Student: The target is the phosphopantetheine-binding protein from Streptomyces: MTQESATEASLTHQTLEVLLRIHREVLDTEQVRGADNFFDRGGNSLLGIQVTRRIRSEFGVRVPAKAVFAAASLQDLAAVVAAARVEGARP

The starting nanobody, numbered sequentially along its chain, is: EVQLVESGGGLVQAGGSLRLFCAASGFTVSSYSIAWLRQAPGKRREWVALITSSGSIFYADSVKDRFTISRDNAKNTVSLQMNSLKPEDTAIYFCARIENALFDLWGQGTQVTVSS

Co-folded model of the target and the binder:
Amino acid sequence: MTQESATEASLTHQTLEVLLRIHREVLDTEQVRGADNFFDRGGNSLLGIQVTRRIRSEFGVRVPAKAVFAAASLQDLAAVVAAARVEGARP
Amino acid sequence: EVQLVESGGGLVQAGGSLRLFCAASGFTVSSYSIAWLRQAPGKRREWVALITSSGSIFYADSVKDRFTISRDNAKNTVSLQMNSLKPEDTAIYFCARIENALFDLWGQGTQVTVSS
């Protein structure tokens, strides 16, 4: 069985799942989906800082808290994480 | 097949303006996040501007308020309007597609040179 080789789509799902887990834990609610906005789900400036620390821990990148605030959704934040990985390139 | 092609680069004096275009073929730009990045001689590549599939827009601090990213779905292009250009903006500019927090498609780049 070679179906495990479809890892690209799986990595997409895993990245969003990690971001969802981060937000659910920081916001202390299971009611967070990829289309949700951080502030609509109870975020504030202190919690946004915690999210950036978790992103650094999980992905190894620094994302400024203002990106967490400005992203329309967690899916949009995933794109910001990709951009940050280029600047912090790890050979 | 699937590709991105940049255009609009050139030589411009400091304080001037330039508009870059990124034309996509083989896929729909509005279905992906598209970024502009640049690489100056002897420097690492850096992102410049980003437009997401939902239409959210982000800029690097160094270009904020001077550059504007936009998307034209009818022409299947993303563009970068660059105003108040400085010599420090001299670089090869690339557009790239983001899928799944990864850059999976790159253009060949277009040179922008800003003279003092």

Tutor: Every structure here is modeled, and every effect on binding is a prediction drawn from those models rather than a measurement.

Student: The first trial is F58W, in the binder's CDR2. What happens?

Tutor: Predicted affinity falls. Tryptophan offers a larger aromatic surface than phenylalanine, but neither the start nor this variant settles into a reliable pose on the target, so no contact explains the drop.

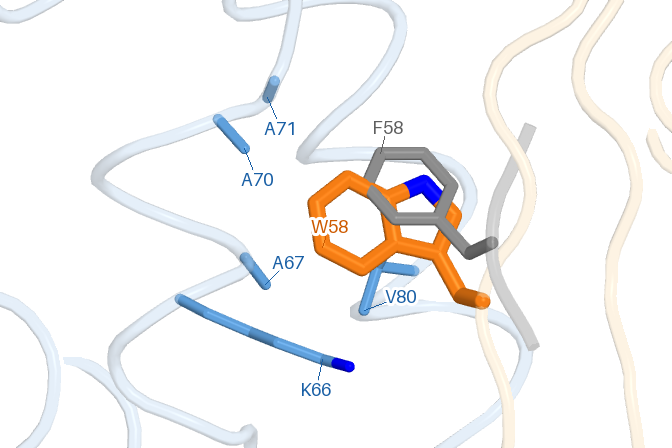
F58W is shown near target K66, A67, A70 and V80, with the old side chain gray, the new one orange and target residues blue. Dashes in these pictures mark polar contacts in a single prediction; only those that persist from model to model count as bonds in the text.

Student: What about F58L together with A101S in CDR3?

Tutor: This pair also lowers predicted affinity. It trades a ring for a branched aliphatic side chain and adds a hydroxyl to CDR3. The docking stays uncertain, and neither replacement can be singled out.

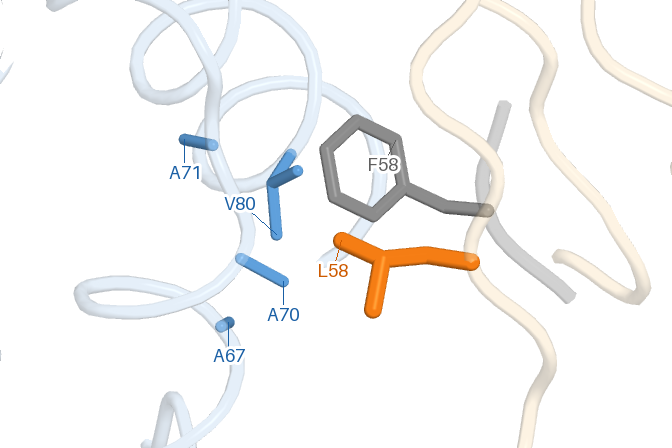
F58L is shown with target A67, A70, A71 and V80.

Student: And I98R, in CDR3?

Tutor: Predicted affinity falls below the start's. A hydrophobic side chain becomes long and positively charged, but without a dependable pose I can't say what it faces.

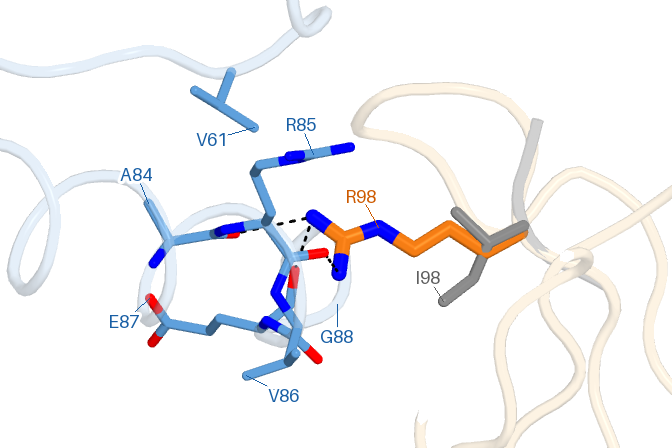
I98R is shown near target V61 and A84 through G88, with the old binder laid onto the new pose.

Student: The next trial combines S54N in CDR2 with N100Q in CDR3.

Tutor: Again predicted affinity falls. Both side chains grow and remain polar, yet the binder's placement is still too doubtful to identify any hydrogen-bond partners.

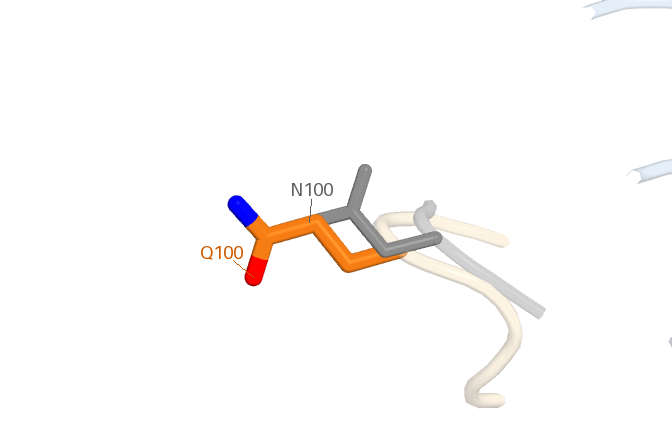
N100Q is shown with the old binder laid onto the new pose and no target residue close enough to draw.

Student: Suppose two CDR3 neighbors swap side chains, with L102F and F103L?

Tutor: The swap brings a fall in predicted affinity. The loop keeps its hydrophobic character with the ring moved by one position, and there are still no trustworthy contacts to interpret.

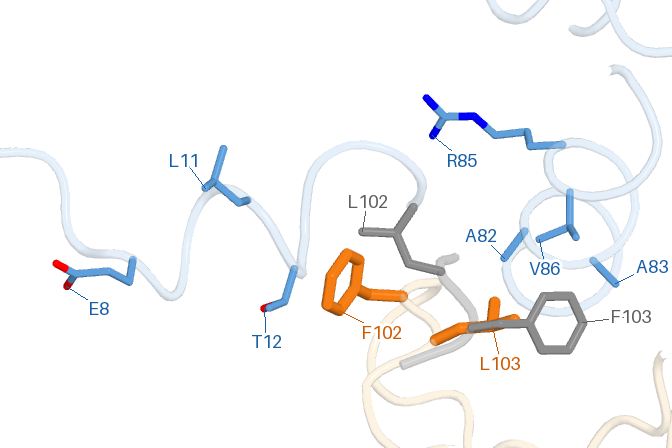
L102F and F103L are shown with target L11, T12, A82, A83, R85 and V86.

Student: How do L50M in CDR2 and F103P in CDR3 fare?

Tutor: Predicted affinity falls here too. Methionine is more flexible than leucine, while proline removes the aromatic ring and restricts the backbone. With the pose unresolved, the cause is unknown, and the starting design remains the current lead.

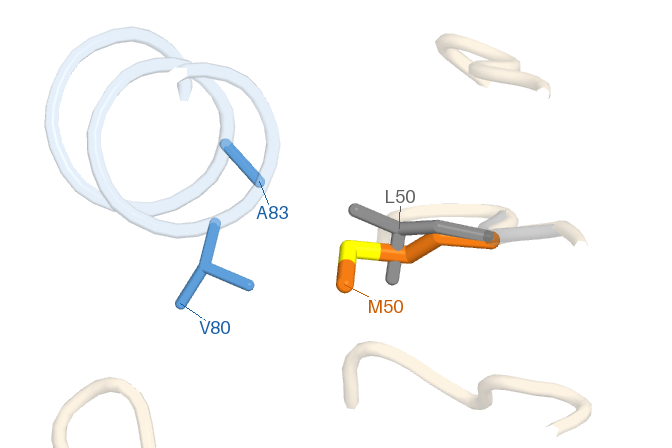
L50M is shown near target V80 and A83, with the old binder laid onto the new pose.

Student: What comes of pairing F58W with A101G?

Tutor: Predicted affinity rises sharply, and this becomes the current lead. A defined pose appears. The binder's W58 lies against target K66, A67, A70 and V80, a largely nonpolar helical surface that suits a broad ring. The backbone of binder G101 forms a hydrogen bond with target T15.

F58W alone lowered predicted affinity, so the glycine makes the difference in this background. Losing the methyl group may let CDR3 bend or approach the target more closely. A101G is never tried alone, so the gain may need both replacements.

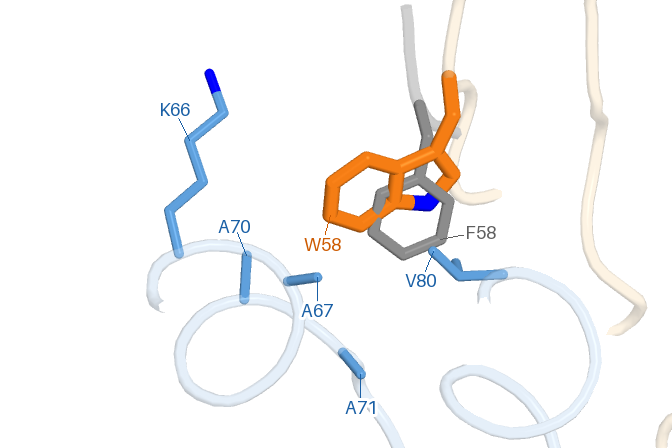
F58W is shown with target K66, A67, A70, A71 and V80.

Student: Building on that lead, what do S54N and N100G do?

Tutor: Predicted affinity falls. Binder S54 has a hydrogen bond to target D76. N54 keeps that link, adds one to target S73, and rests against A72 and D76. Meanwhile G100 preserves the backbone-to-backbone hydrogen bond with target L16 but loses the packing that N100 has against it. That loss, or a looser loop, may outweigh the new contacts, though the two replacements aren't separated.

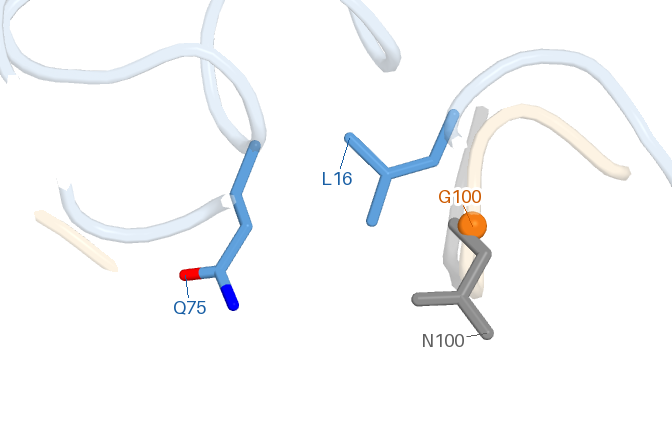
N100G is shown with target L16 and Q75.

Student: Next come S54G and, in CDR3, E99Y.

Tutor: Predicted affinity rises, and both are carried forward. Binder G54 bonds to target D76 through its backbone in place of the serine's hydroxyl, and binder S53 gains a hydrogen bond to D76 too. E99 has no lasting target contact, whereas Y99 leans against target Q75. Binder L102 loses its contact with target H13.

A carboxylate like D76 suits a loop that presents hydrogen-bond donors, and tyrosine offers a flat face for glutamine to lie along. Either replacement, or both, could account for the gain.

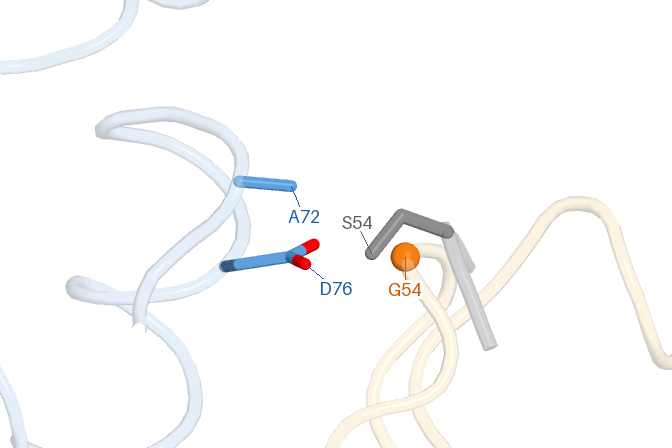
S54G is shown with target A72 and D76.

Student: What does L102S do on its own?

Tutor: It raises predicted affinity and joins the current lead. Binder L102 rests against target T12, while S102 makes no persistent contact, so the contacts don't explain the improvement. Perhaps a polar side chain is more comfortable than leucine beside this polar stretch of the target.

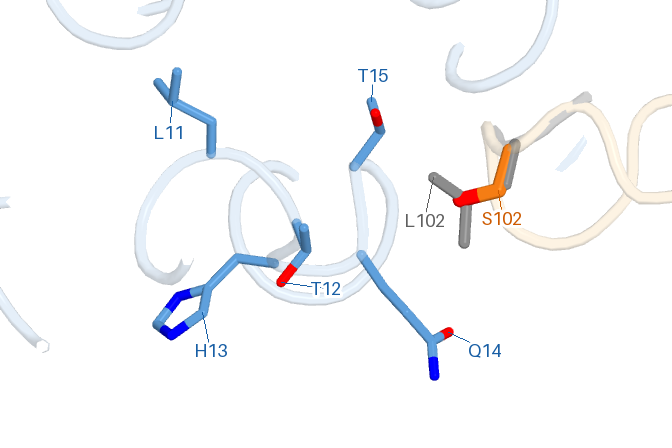
L102S is shown with target L11 through T15.

Student: Then I98V with S102E?

Tutor: Predicted affinity rises again, giving a new current lead. Binder V98 sits against target A79, just as I98 does. E102 reaches target Q14 and forms hydrogen bonds with both the side chain and the backbone of T15. Binder S53 also adds a backbone hydrogen bond to target D76.

Glutamate's length and its two accepting oxygens plausibly suit the donors of T15. The new contacts point toward it, but the smaller valine may contribute as well.

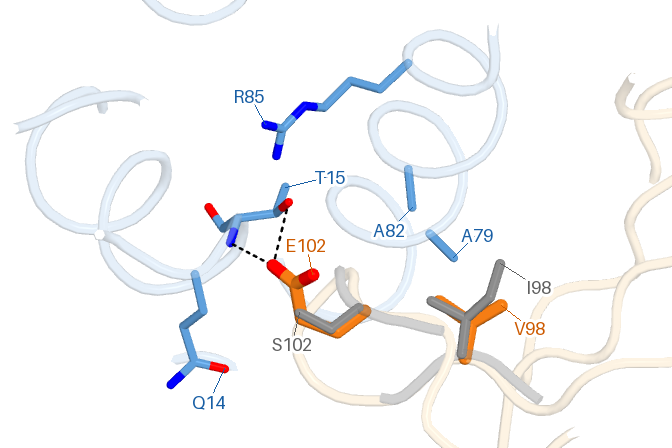
S102E and I98V are shown with target Q14, T15, A79, A82 and R85.

Student: What is the result of W58F and N100V?

Tutor: Predicted affinity falls steeply. In the current lead, binder N100 is a hub: it forms hydrogen bonds with target Q14 and Q75, nestles against Q14 and L16, and uses its backbone to bond with L16 and Q75. V100 retains only nonpolar contact with L16. Binder F58 keeps target A67 and V80 and picks up A70, but gives up K66.

Elsewhere, binder W47 loses target V86, binder Y99 loses Q75, and binder E102 loses its bond to the T15 backbone. Valine cannot replace an amide's hydrogen bonds, which probably matters, although the smaller ring at 58 may share the cost.

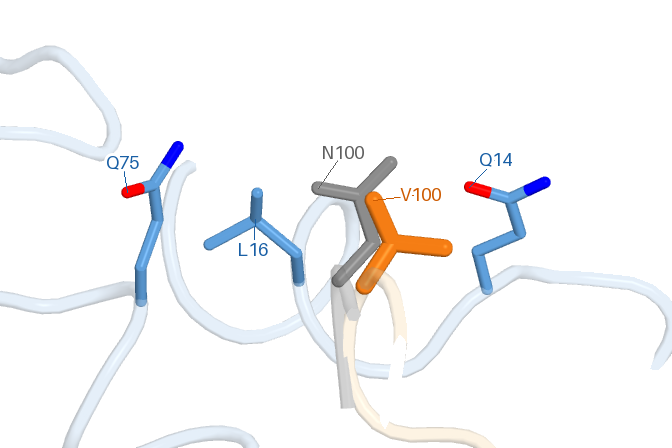
N100V is shown with target Q14, L16 and Q75.

Student: And W58F with N100F?

Tutor: That also gives a large fall in predicted affinity. Binder F100 touches target H13, L16 and Q75, but all of the asparagine's hydrogen bonds are gone. F58 meets only target A67 and V80. The binder's W47 and Y99 contacts disappear again, as does the S53 backbone bond to D76.

Binder R45 now meets target V86 and binder E102 meets T12, while binder E46 comes near the like-charged target E87. These shifts suggest that the binder sits differently and that hydrophobic bulk is a poor substitute for the polar network. Both trials include W58F, so position 100 isn't isolated.

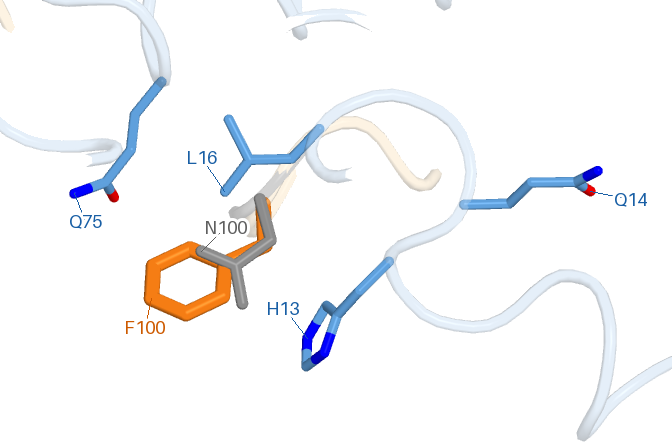
N100F is shown with target H13, Q14, L16 and Q75.

Student: How about S53T in CDR2 with E102D?

Tutor: Predicted affinity falls. Binder T53 keeps the backbone bond to target D76 but loses the side-chain bond that serine makes. D102 only grazes target T12 and H13, giving up the glutamate's hold on Q14 and T15. Aspartate has the same charge but is one carbon shorter, so reach may matter here. Each replacement costs hydrogen bonding, and either could be responsible.

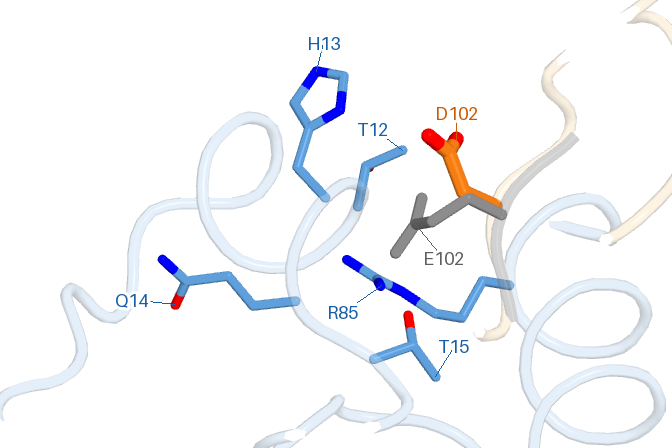
E102D is shown with target T12 through T15 and R85.

Student: What happens with S33N, in CDR1?

Tutor: Predicted affinity falls sharply. Binder S33 only brushes target D76 and A79, yet with asparagine the binder no longer has a dependable pose. My inference is that serine fills a tight space beside the target helix, where a larger amide doesn't fit. A residue with little contact can still be hard to replace.

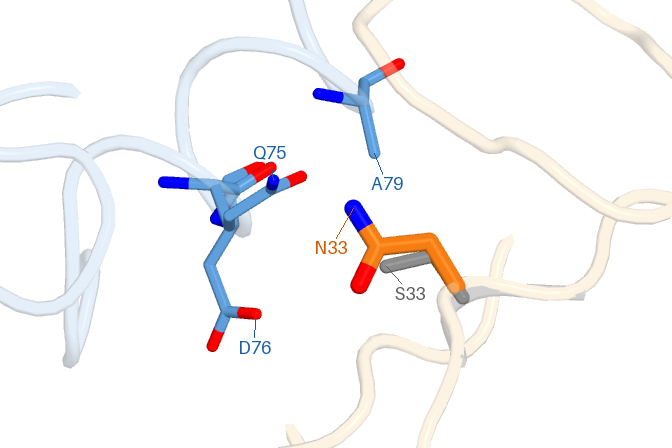
S33N is shown near target Q75, D76 and A79, with the variant laid onto the earlier design's pose.

Student: And G101A together with E102L?

Tutor: The fall in predicted affinity is large, and the pose becomes uncertain. Both binder G101 and E102 form hydrogen bonds with target T15 in the current lead, and neither replacement has a reliable contact. Earlier designs dock with L102 as long as G101 is present, so I suspect the alanine's methyl group most, though this trial changes both.

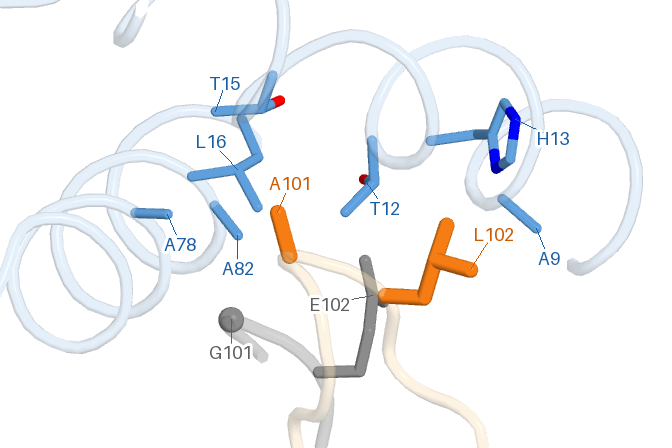
G101A and E102L are shown with target T12, H13, T15, L16, A78 and A82.

Student: Which design is best overall?

Tutor: The one from the I98V and S102E trial. Relative to the start it carries S54G, F58W, I98V, E99Y, A101G and L102E. Its predicted affinity is far higher, and its interface is modeled with confidence.

Its sequence is: EVQLVESGGGLVQAGGSLRLFCAASGFTVSSYSIAWLRQAPGKRREWVALITSGGSIWYADSVKDRFTISRDNAKNTVSLQMNSLKPEDTAIYFCARVYNGEFDLWGQGTQVTVSS

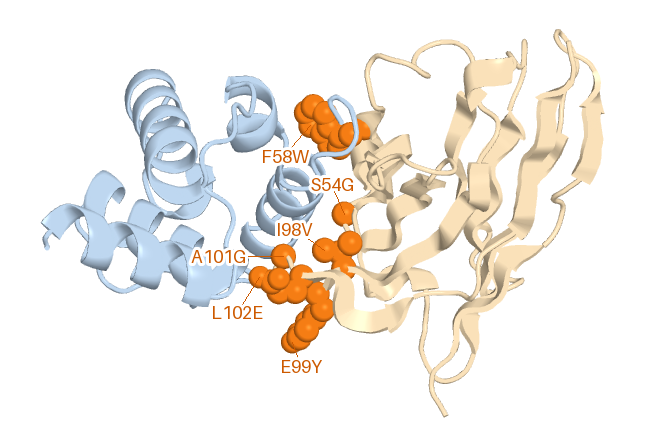
The whole final complex is shown with the target pale blue, the binder pale orange and side chains that differ from the start as orange spheres.

Student: So what does this target want from a binder?

Tutor: The predictions favor nonpolar cover for its helical face. Binder W58 covers target K66, A67 and V80, while L50 and V98 meet A79, with L50 also reaching V80. Binder F103 and the framework residues L37 and W47 gather around target V86, with F103 also on A82 and W47 on A83.

They also favor precise hydrogen bonding alongside that surface. Small CDR2 residues, T52, S53 and G54, surround target D76. In CDR3, Y99 lies against target Q75, the amide and backbone of N100 link Q14, L16 and Q75, and G101 and the long acidic E102 hold T15.

The predictions argue against enlarging binder S33. With less certainty, because these replacements come in pairs, they also disfavor adding a side chain at 101, putting glycine or a hydrophobic residue at 100, shrinking W58, branching S53 or shortening E102.